Scientist: The target is an Hpt domain-containing protein from Desulfomicrobium: MNKIEHENFLIWDKETMLERFLGDEHLAKEILTYFLEDLPLRIEGLKKSLNAKDMASAALHAHSVRGAAANMGADILQHLAKEMEVACNNNDVDNLNRNIKSLEEAAQDFLKEISMHEN

The starting nanobody, numbered sequentially like the target, is: EVQLVESGGGLVQTGGSLRLSCTASGSNIRFFNMGWYRQVPGTQYELVAGITVGGKTDYEDSVKGRFTISRDNAKNTLYLQMNSLKPEDTGMYYCAGTDFLYGERSWGQGTQVTVSS

Computed backbone of the complex, before any changes:
């Protein structure tokens, strides 16, 4: 716990992402493109589940985003998705609105970060 | 979400061939680890052949050299070419895929393969 709080969280840890794909940059780029296209849909699915008060589905969406973010080296997004998953599992309604806004912001920051590296 | 529909099963004589197809919709199987599974009634599912996102193939020992897994990403279709069929190959064959990024698994409804003596 304390180590995580003292380390710099990255919007995108490209090196960690490439290690997961054994240095295959073509495959990594294809999967990254897939993630960028699908991530907004996953966030919308999470929001719809929250609006329907379906906390089990919301937690599954958050869990999926957390795992995908870890694979793509999106450290900030990963941690916020974990916080969202926990809030869903605890049915913590007051924190759900704050967590979903933070998660959406982190997703946008990740999209911007990737877009800037493509230049 | 991906929807998987198998076809190509049927009745065939020992030594014969069949080609199974699995057509996908909803998502591109390019981003899936795909496989063919089979079940003989009263048994567990067994992986027959798999193909990863990176293109690496793997086969159950009993089908090596007789079966070939492949895919056509443009047609969003997975194939299993089954040659030199034996009665022990009889079973229900299922297409399955695991989304590489999210780990979500999808199954088809299955297609029956029956190999007569």
């Amino acid at each position: 716990m304390n180590k995580i709080e003292h380390e710099n969280f990255l919007i995108w840890d490209k090196e960690t992402m490439l290690e997961r794909f054994l240095g295959d940059e073509h495959l990594a780029k294809e999967i990254l493109t897939y993630f960028l296209e699908d991530l907004p849909l996953r966030i919308e699915g999470l929001k719809k589940s929250l609006n329907a008060k379906d906390m089990a589905s919301a937690a599954l969406h958050a869990h999926s985003v957390r795992g995908a973010a870890a694979n793509m080296g999106a450290d900030i997004l990963q941690h916020l998705a974990k916080e969202m998953e926990v809030a869903c599992n605890n049915n913590d309604v007051d924190n759900l609105n704050r967590n979903i806004k933070s998660l959406e912001e982190a997703a946008q920051d990740f999209l911007k970060e990737i877009s800037m590296h493509e230049n | 979400e991906v929807q998987l529909v198998e076809s190509g099963g049927g009745l065939v004589q020992t030594g014969g061939s069949l080609r199974l197809s699995c057509t996908a919709s909803g998502s591109n199987i390019r981003f899936f680890n795909m496989g063919w599974y089979r079940q003989v009634p009263g048994t567990q599912y067994e992986l027959v052949a798999g193909i990863t996102v990176g293109g690496k193939t793997d086969y159950e020992d009993s089908v090596k050299g007789r079966f070939t897994i492949s895919r056509d990403n443009a047609k969003n279709t997975l194939y299993l070419q089954m040659n030199s069929l034996k009665p022990e190959d009889t079973g229900m064959y299922y297409c399955a895929g695991t989304d590489f990024l999210y780990g979500e698994r999808s199954w088809g409804q299955g297609t029956q393969v029956t190999v007569s003596s």

Colleague: All the structures and outcomes here are model predictions, untested by experiment.

Scientist: What happens with Leu101 to Thr and Tyr102 to Arg, in the nanobody's CDR3 loop?

Colleague: That candidate ranks lower, so the starting design remains the baseline. Neither has a reliable predicted pose, which leaves no contacts to explain the difference.

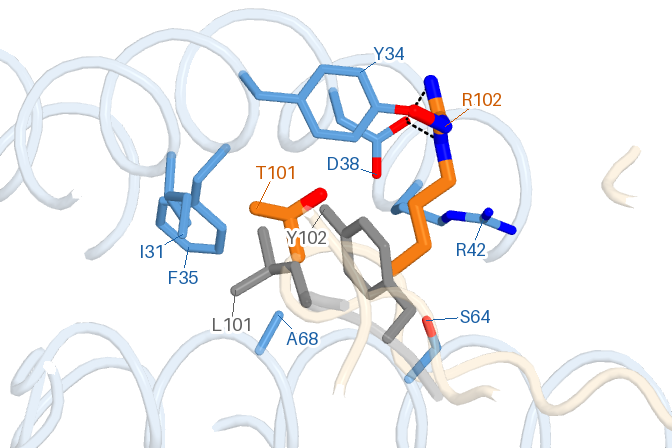
Leu101 to Thr and Tyr102 to Arg near target Tyr34, Phe35 and Asp38, with old side chains gray, new ones orange and target residues blue. Here and below, any dashes link polar atoms that lie close in one sampled model; the text goes by what most predictions agree on, which may be fewer bonds.

Scientist: And Phe31 to Pro in CDR1, with Asp99 to Tyr in CDR3?

Colleague: This ranks higher and becomes the baseline. A credible pose emerges, with Pro31 against the target's Tyr34, and Tyr99 both touching and hydrogen bonding to the target's Asp38. Removing a negative charge near Asp38 may help, though the two replacements share the result.

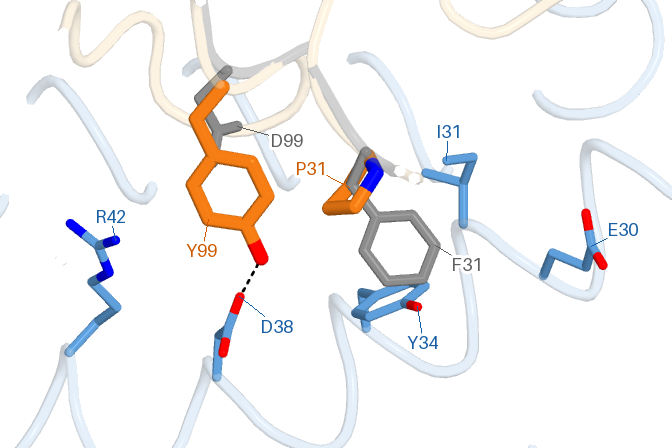
Phe31 to Pro and Asp99 to Tyr, with target Tyr34 and Asp38.

Scientist: From there, how does Leu101 to Phe fare?

Colleague: It ranks lower. Leucine nestles among the target's Ile31, Tyr34, Phe35, Ala68 and Met72, a largely hydrophobic patch on its helices. With phenylalanine the pose becomes uncertain, perhaps because a rigid, larger ring does not fit.

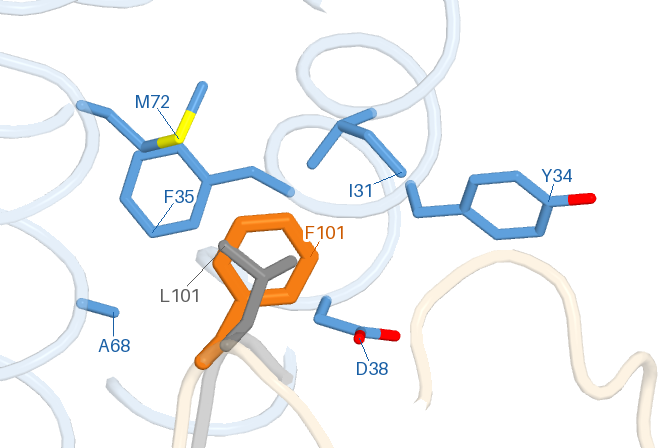
Leu101 to Phe, with target Ile31, Tyr34, Phe35, Ala68 and Met72.

Scientist: What about Glu104 to Arg, further along CDR3?

Colleague: The candidate ranks far lower. Glu104 forms a salt bridge with the target's Arg42, and no dependable pose survives its replacement. Putting one positive charge opposite another probably turns attraction into repulsion.

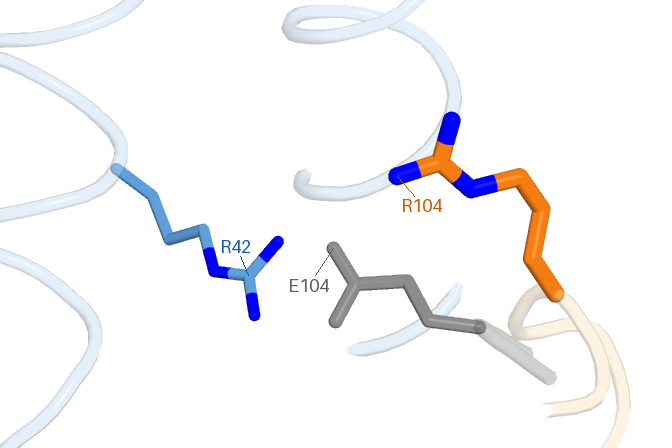
Glu104 to Arg, overlaid on the earlier pose, with target Arg42.

Scientist: Suppose we combine Asn28 to Tyr in CDR1 with Tyr102 to Asn.

Colleague: Together they rank much lower. In the baseline, Asn28 only grazes the target's Tyr34, while Tyr102 lies against its Asp38, Arg42, Ser64 and Ala68. The candidate cannot be placed with confidence. Losing that broad ring is a plausible cause, but the two effects cannot be separated.

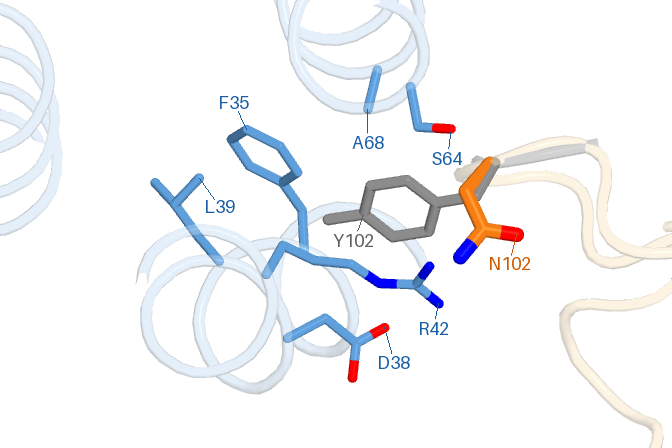
Tyr102 to Asn, overlaid on the earlier pose, with target Asp38, Arg42, Ser64 and Ala68.

Scientist: And Tyr102 to Phe?

Colleague: Phenylalanine ranks higher, and we carry it forward. The ring keeps tyrosine's neighbors and also reaches the target's Phe35. Tyrosine's hydroxyl has no predicted hydrogen bond to the target, so dropping it may cost little and let the ring settle against a nonpolar surface.

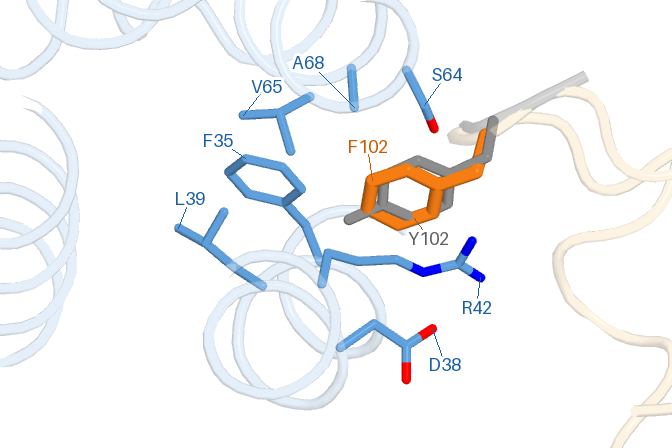
Tyr102 to Phe, with target Phe35, Asp38, Arg42, Ser64 and Ala68.

Scientist: What does returning Tyr99 to Asp do?

Colleague: It ranks far below the baseline. Tyrosine's packing and hydrogen bond with the target's Asp38 give way to an unresolved pose, consistent with two carboxylates repelling each other. Pro31 is still present, so it cannot hold the predicted complex together with aspartate at 99.

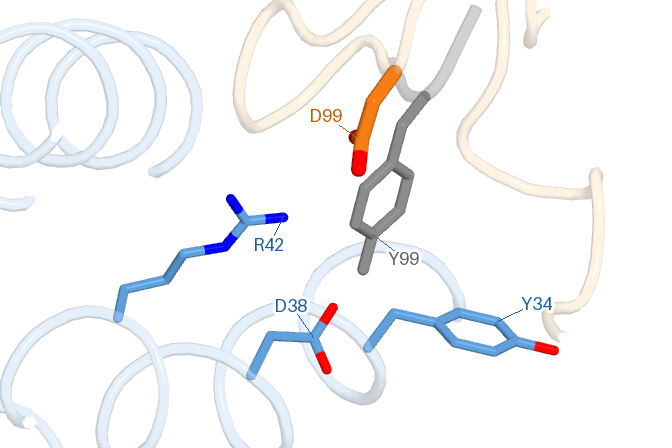
Tyr99 to Asp, with target Tyr34, Asp38 and Arg42.

Scientist: How about Pro31 to Met together with Phe102 to Trp?

Colleague: The pair ranks lower. Met31 keeps the contact with the target's Tyr34 and adds its Ile31. Trp102 extends to the target's Leu39 and Val65, and hydrogen bonds to Asp38 and, through a backbone bond, Ser64.

Elsewhere, the binder's Val53 moves from target Leu27 to Phe21, and its Phe100 gains a backbone hydrogen bond with Asn71. But the binder's Arg30 stops resting on Tyr34, and Tyr99 loses its hydrogen bond to Asp38. The larger side chains may gain contacts by shifting the rest of the interface, though neither can be singled out.

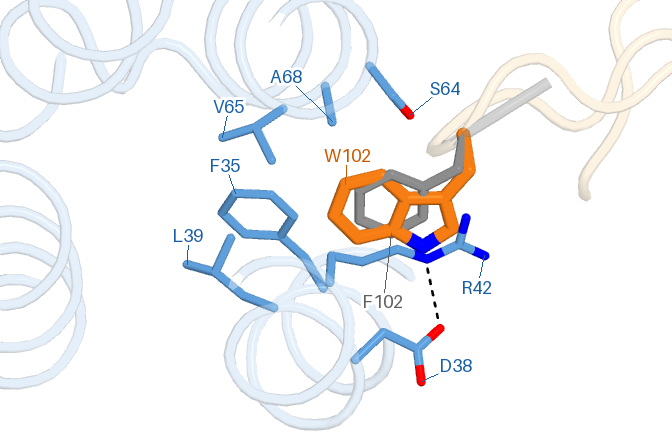
Phe102 to Trp, with target Phe35, Asp38, Leu39, Ser64 and Val65.

Scientist: Where does Leu101 to Met land?

Colleague: It ranks lower than the baseline. Methionine still meets the target's Ile31, Tyr34, Phe35 and Met72 but misses Ala68, and the binder's Val53 comes away from Leu27. Taken with the phenylalanine result, this suggests the patch prefers leucine's compact, branched shape, and hydrophobicity alone is not enough.

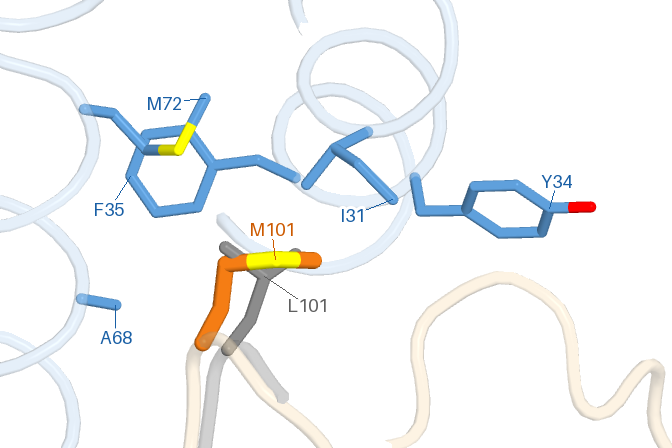
Leu101 to Met, with target Ile31, Tyr34, Phe35, Ala68 and Met72.

Scientist: What comes of Tyr99 to His plus Glu104 to Asp?

Colleague: That combination ranks lower. His99 preserves the hydrogen bond to the target's Asp38 but not the packing, while Asp104 retains the salt bridge with Arg42. The binder also loses the contacts of Val53 with target Leu27, Phe100 with Ile31, and Leu101 with Tyr34. Looser hydrophobic packing could explain the drop, but this candidate cannot show which replacement causes it.

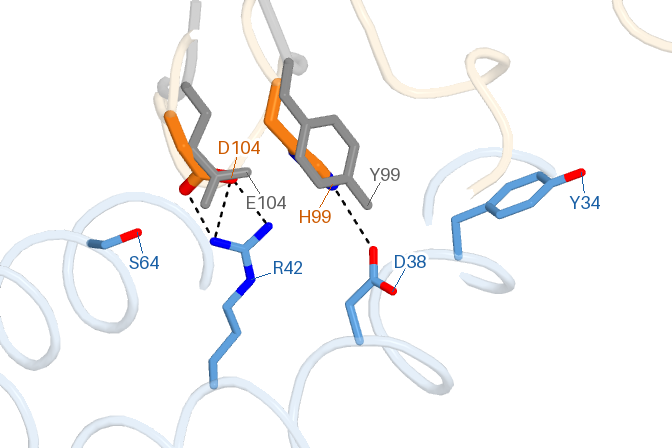
Tyr99 to His and Glu104 to Asp, with target Asp38 and Arg42.

Scientist: And if we change Phe102 to Gln?

Colleague: It ranks far lower, with no trustworthy pose. Phenylalanine spans the target's surface from Phe35, Asp38 and Arg42 across to Ser64 and Ala68. Several of those are polar, yet a flexible amide apparently cannot stand in for a flat aromatic face.

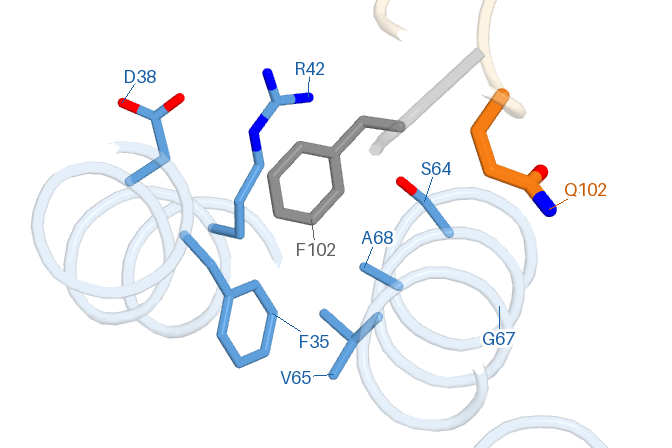
Phe102 to Gln, overlaid on the earlier pose, with target Phe35, Asp38, Arg42, Ser64 and Ala68.

Scientist: What about Pro31 to Ile with Phe100 to Ser in CDR3?

Colleague: These rank well below the baseline. There, Pro31 touches the target's Tyr34, and Phe100 sits against its Phe21, Ile31 and Asn71. With both replaced, the binder's position is no longer clear, and either change could be responsible.

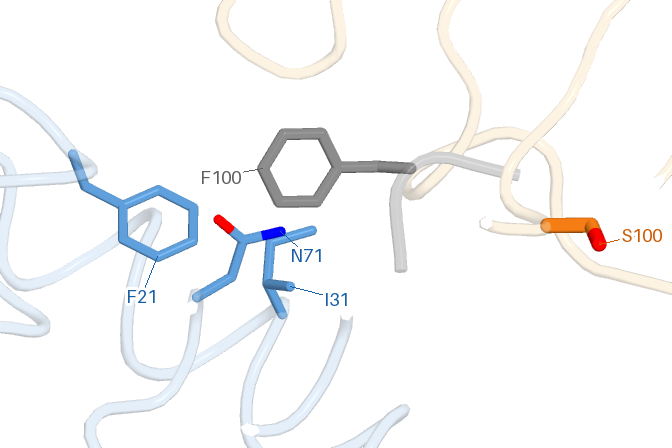
Phe100 to Ser, overlaid on the earlier pose, with target Phe21, Ile31 and Asn71.

Scientist: And Phe100 to Ser on its own?

Colleague: Again the candidate ranks far lower. Serine alone is enough to unsettle the pose, presumably because it is too small and polar to cover the target's Phe21 and Ile31. The effect of isoleucine at the binder's position 31 remains unknown.

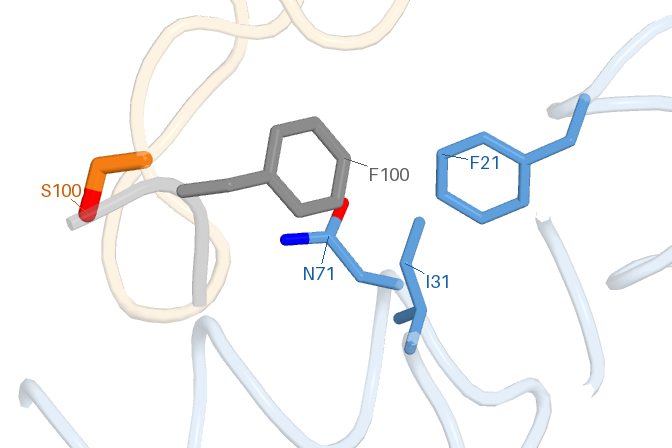
Phe100 to Ser, with target Phe21, Ile31 and Asn71.

Scientist: Over in CDR2, how does Val53 to Thr do?

Colleague: Threonine ranks much lower. Valine leans on the target's Leu27, whereas threonine only brushes it. The two are similar in shape, but a hydroxyl replaces a methyl, which probably suits a leucine neighbor poorly. That small contact change does not fully explain so large a drop.

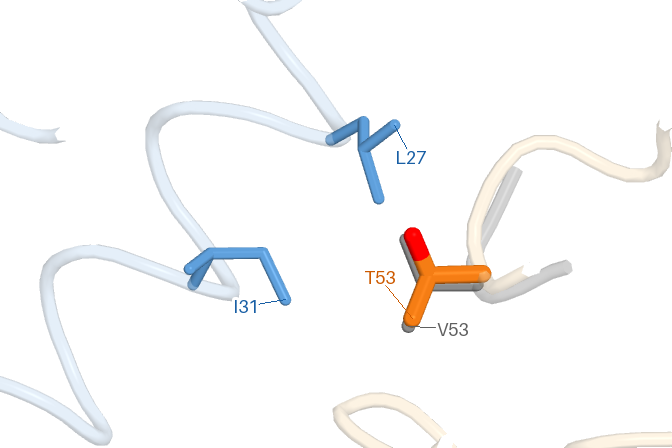
Val53 to Thr, with target Leu27 and Ile31.

Scientist: What does Glu104 to Asp do by itself?

Colleague: It ranks higher, giving us a new baseline. Both acids form a salt bridge with the target's Arg42, so that contact does not explain the gain, although a shorter side chain may give up less flexibility on pairing. The result also points to His99 as the likely liability when the two came together.

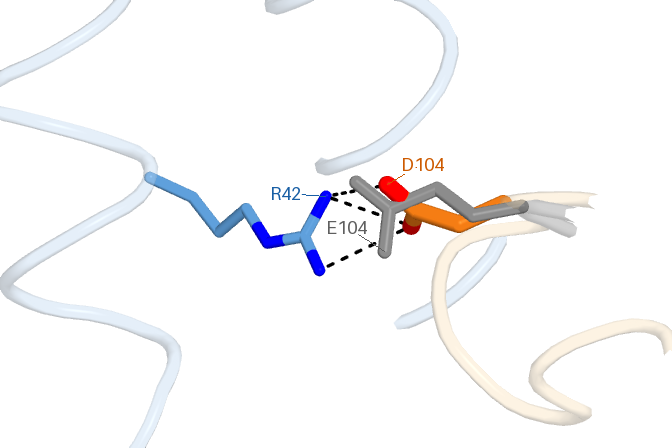
Glu104 to Asp, with target Arg42.

Scientist: And then Asp104 to Lys?

Colleague: Lysine ranks far lower. It removes the acid that pairs with the target's Arg42 and leaves the pose in doubt. Arginine does the same, which supports charge repulsion as the reason.

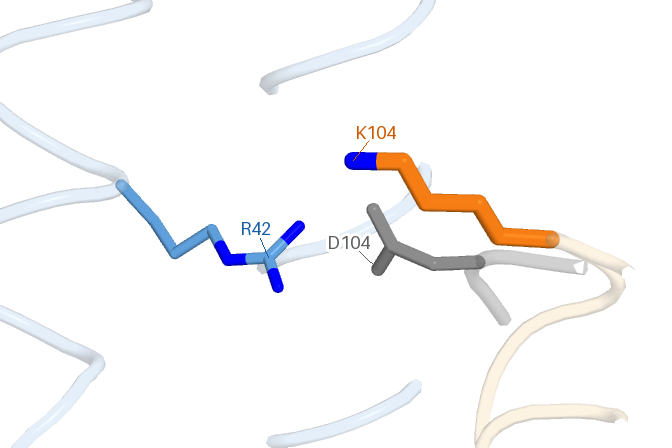
Asp104 to Lys, overlaid on the earlier pose, with target Arg42.

Scientist: Which design is best overall?

Colleague: The one carrying Phe31 to Pro, Asp99 to Tyr, Tyr102 to Phe and Glu104 to Asp. It ranks far higher than the start, with moderate confidence in its predicted interface.

Its sequence is: EVQLVESGGGLVQTGGSLRLSCTASGSNIRPFNMGWYRQVPGTQYELVAGITVGGKTDYEDSVKGRFTISRDNAKNTLYLQMNSLKPEDTGMYYCAGTYFLFGDRSWGQGTQVTVSS

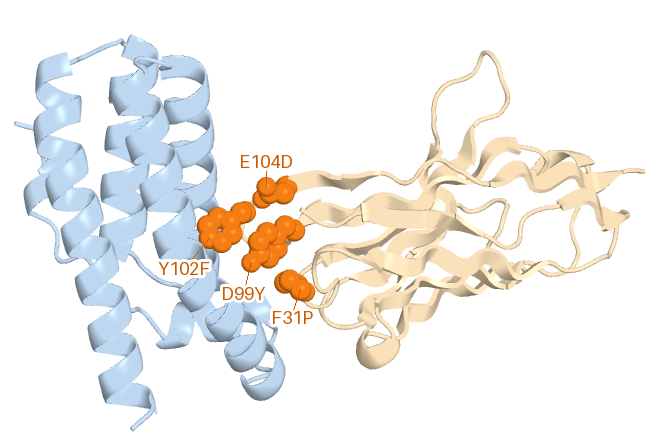
The final complex, with the target pale blue, the binder pale orange and side chains that differ from the start as orange spheres.

Scientist: So what does this target want from a binder?

Colleague: The predictions favor a hydrophobic CDR3 stretch laid against its helices. That means a large nonpolar side chain like Phe100 against target Phe21 and Ile31, a branched Leu101 among Ile31, Tyr34, Phe35, Ala68 and Met72, and an aromatic Phe102 beside Phe35 and Ala68, with a backbone hydrogen bond to Ser64. On either side, they favor Tyr99 packing and hydrogen bonding with target Asp38, and an acid at 104, preferably aspartate, facing Arg42.

In CDR2, they favor nonpolar Val53 against target Leu27. In the modelled CDR1, Asn28 hydrogen bonds to target Tyr34, Arg30 and Pro31 rest on that ring, and Arg30 forms a salt bridge with Glu30, though none of the three is varied alone.

The predictions argue against aspartate at the binder's position 99, positive charge at 104, polar substitutes for the nonpolar side chains at 53, 100 and 102, and phenylalanine or methionine at 101. Extra bulk also deserves caution when its new contacts come at the expense of existing ones.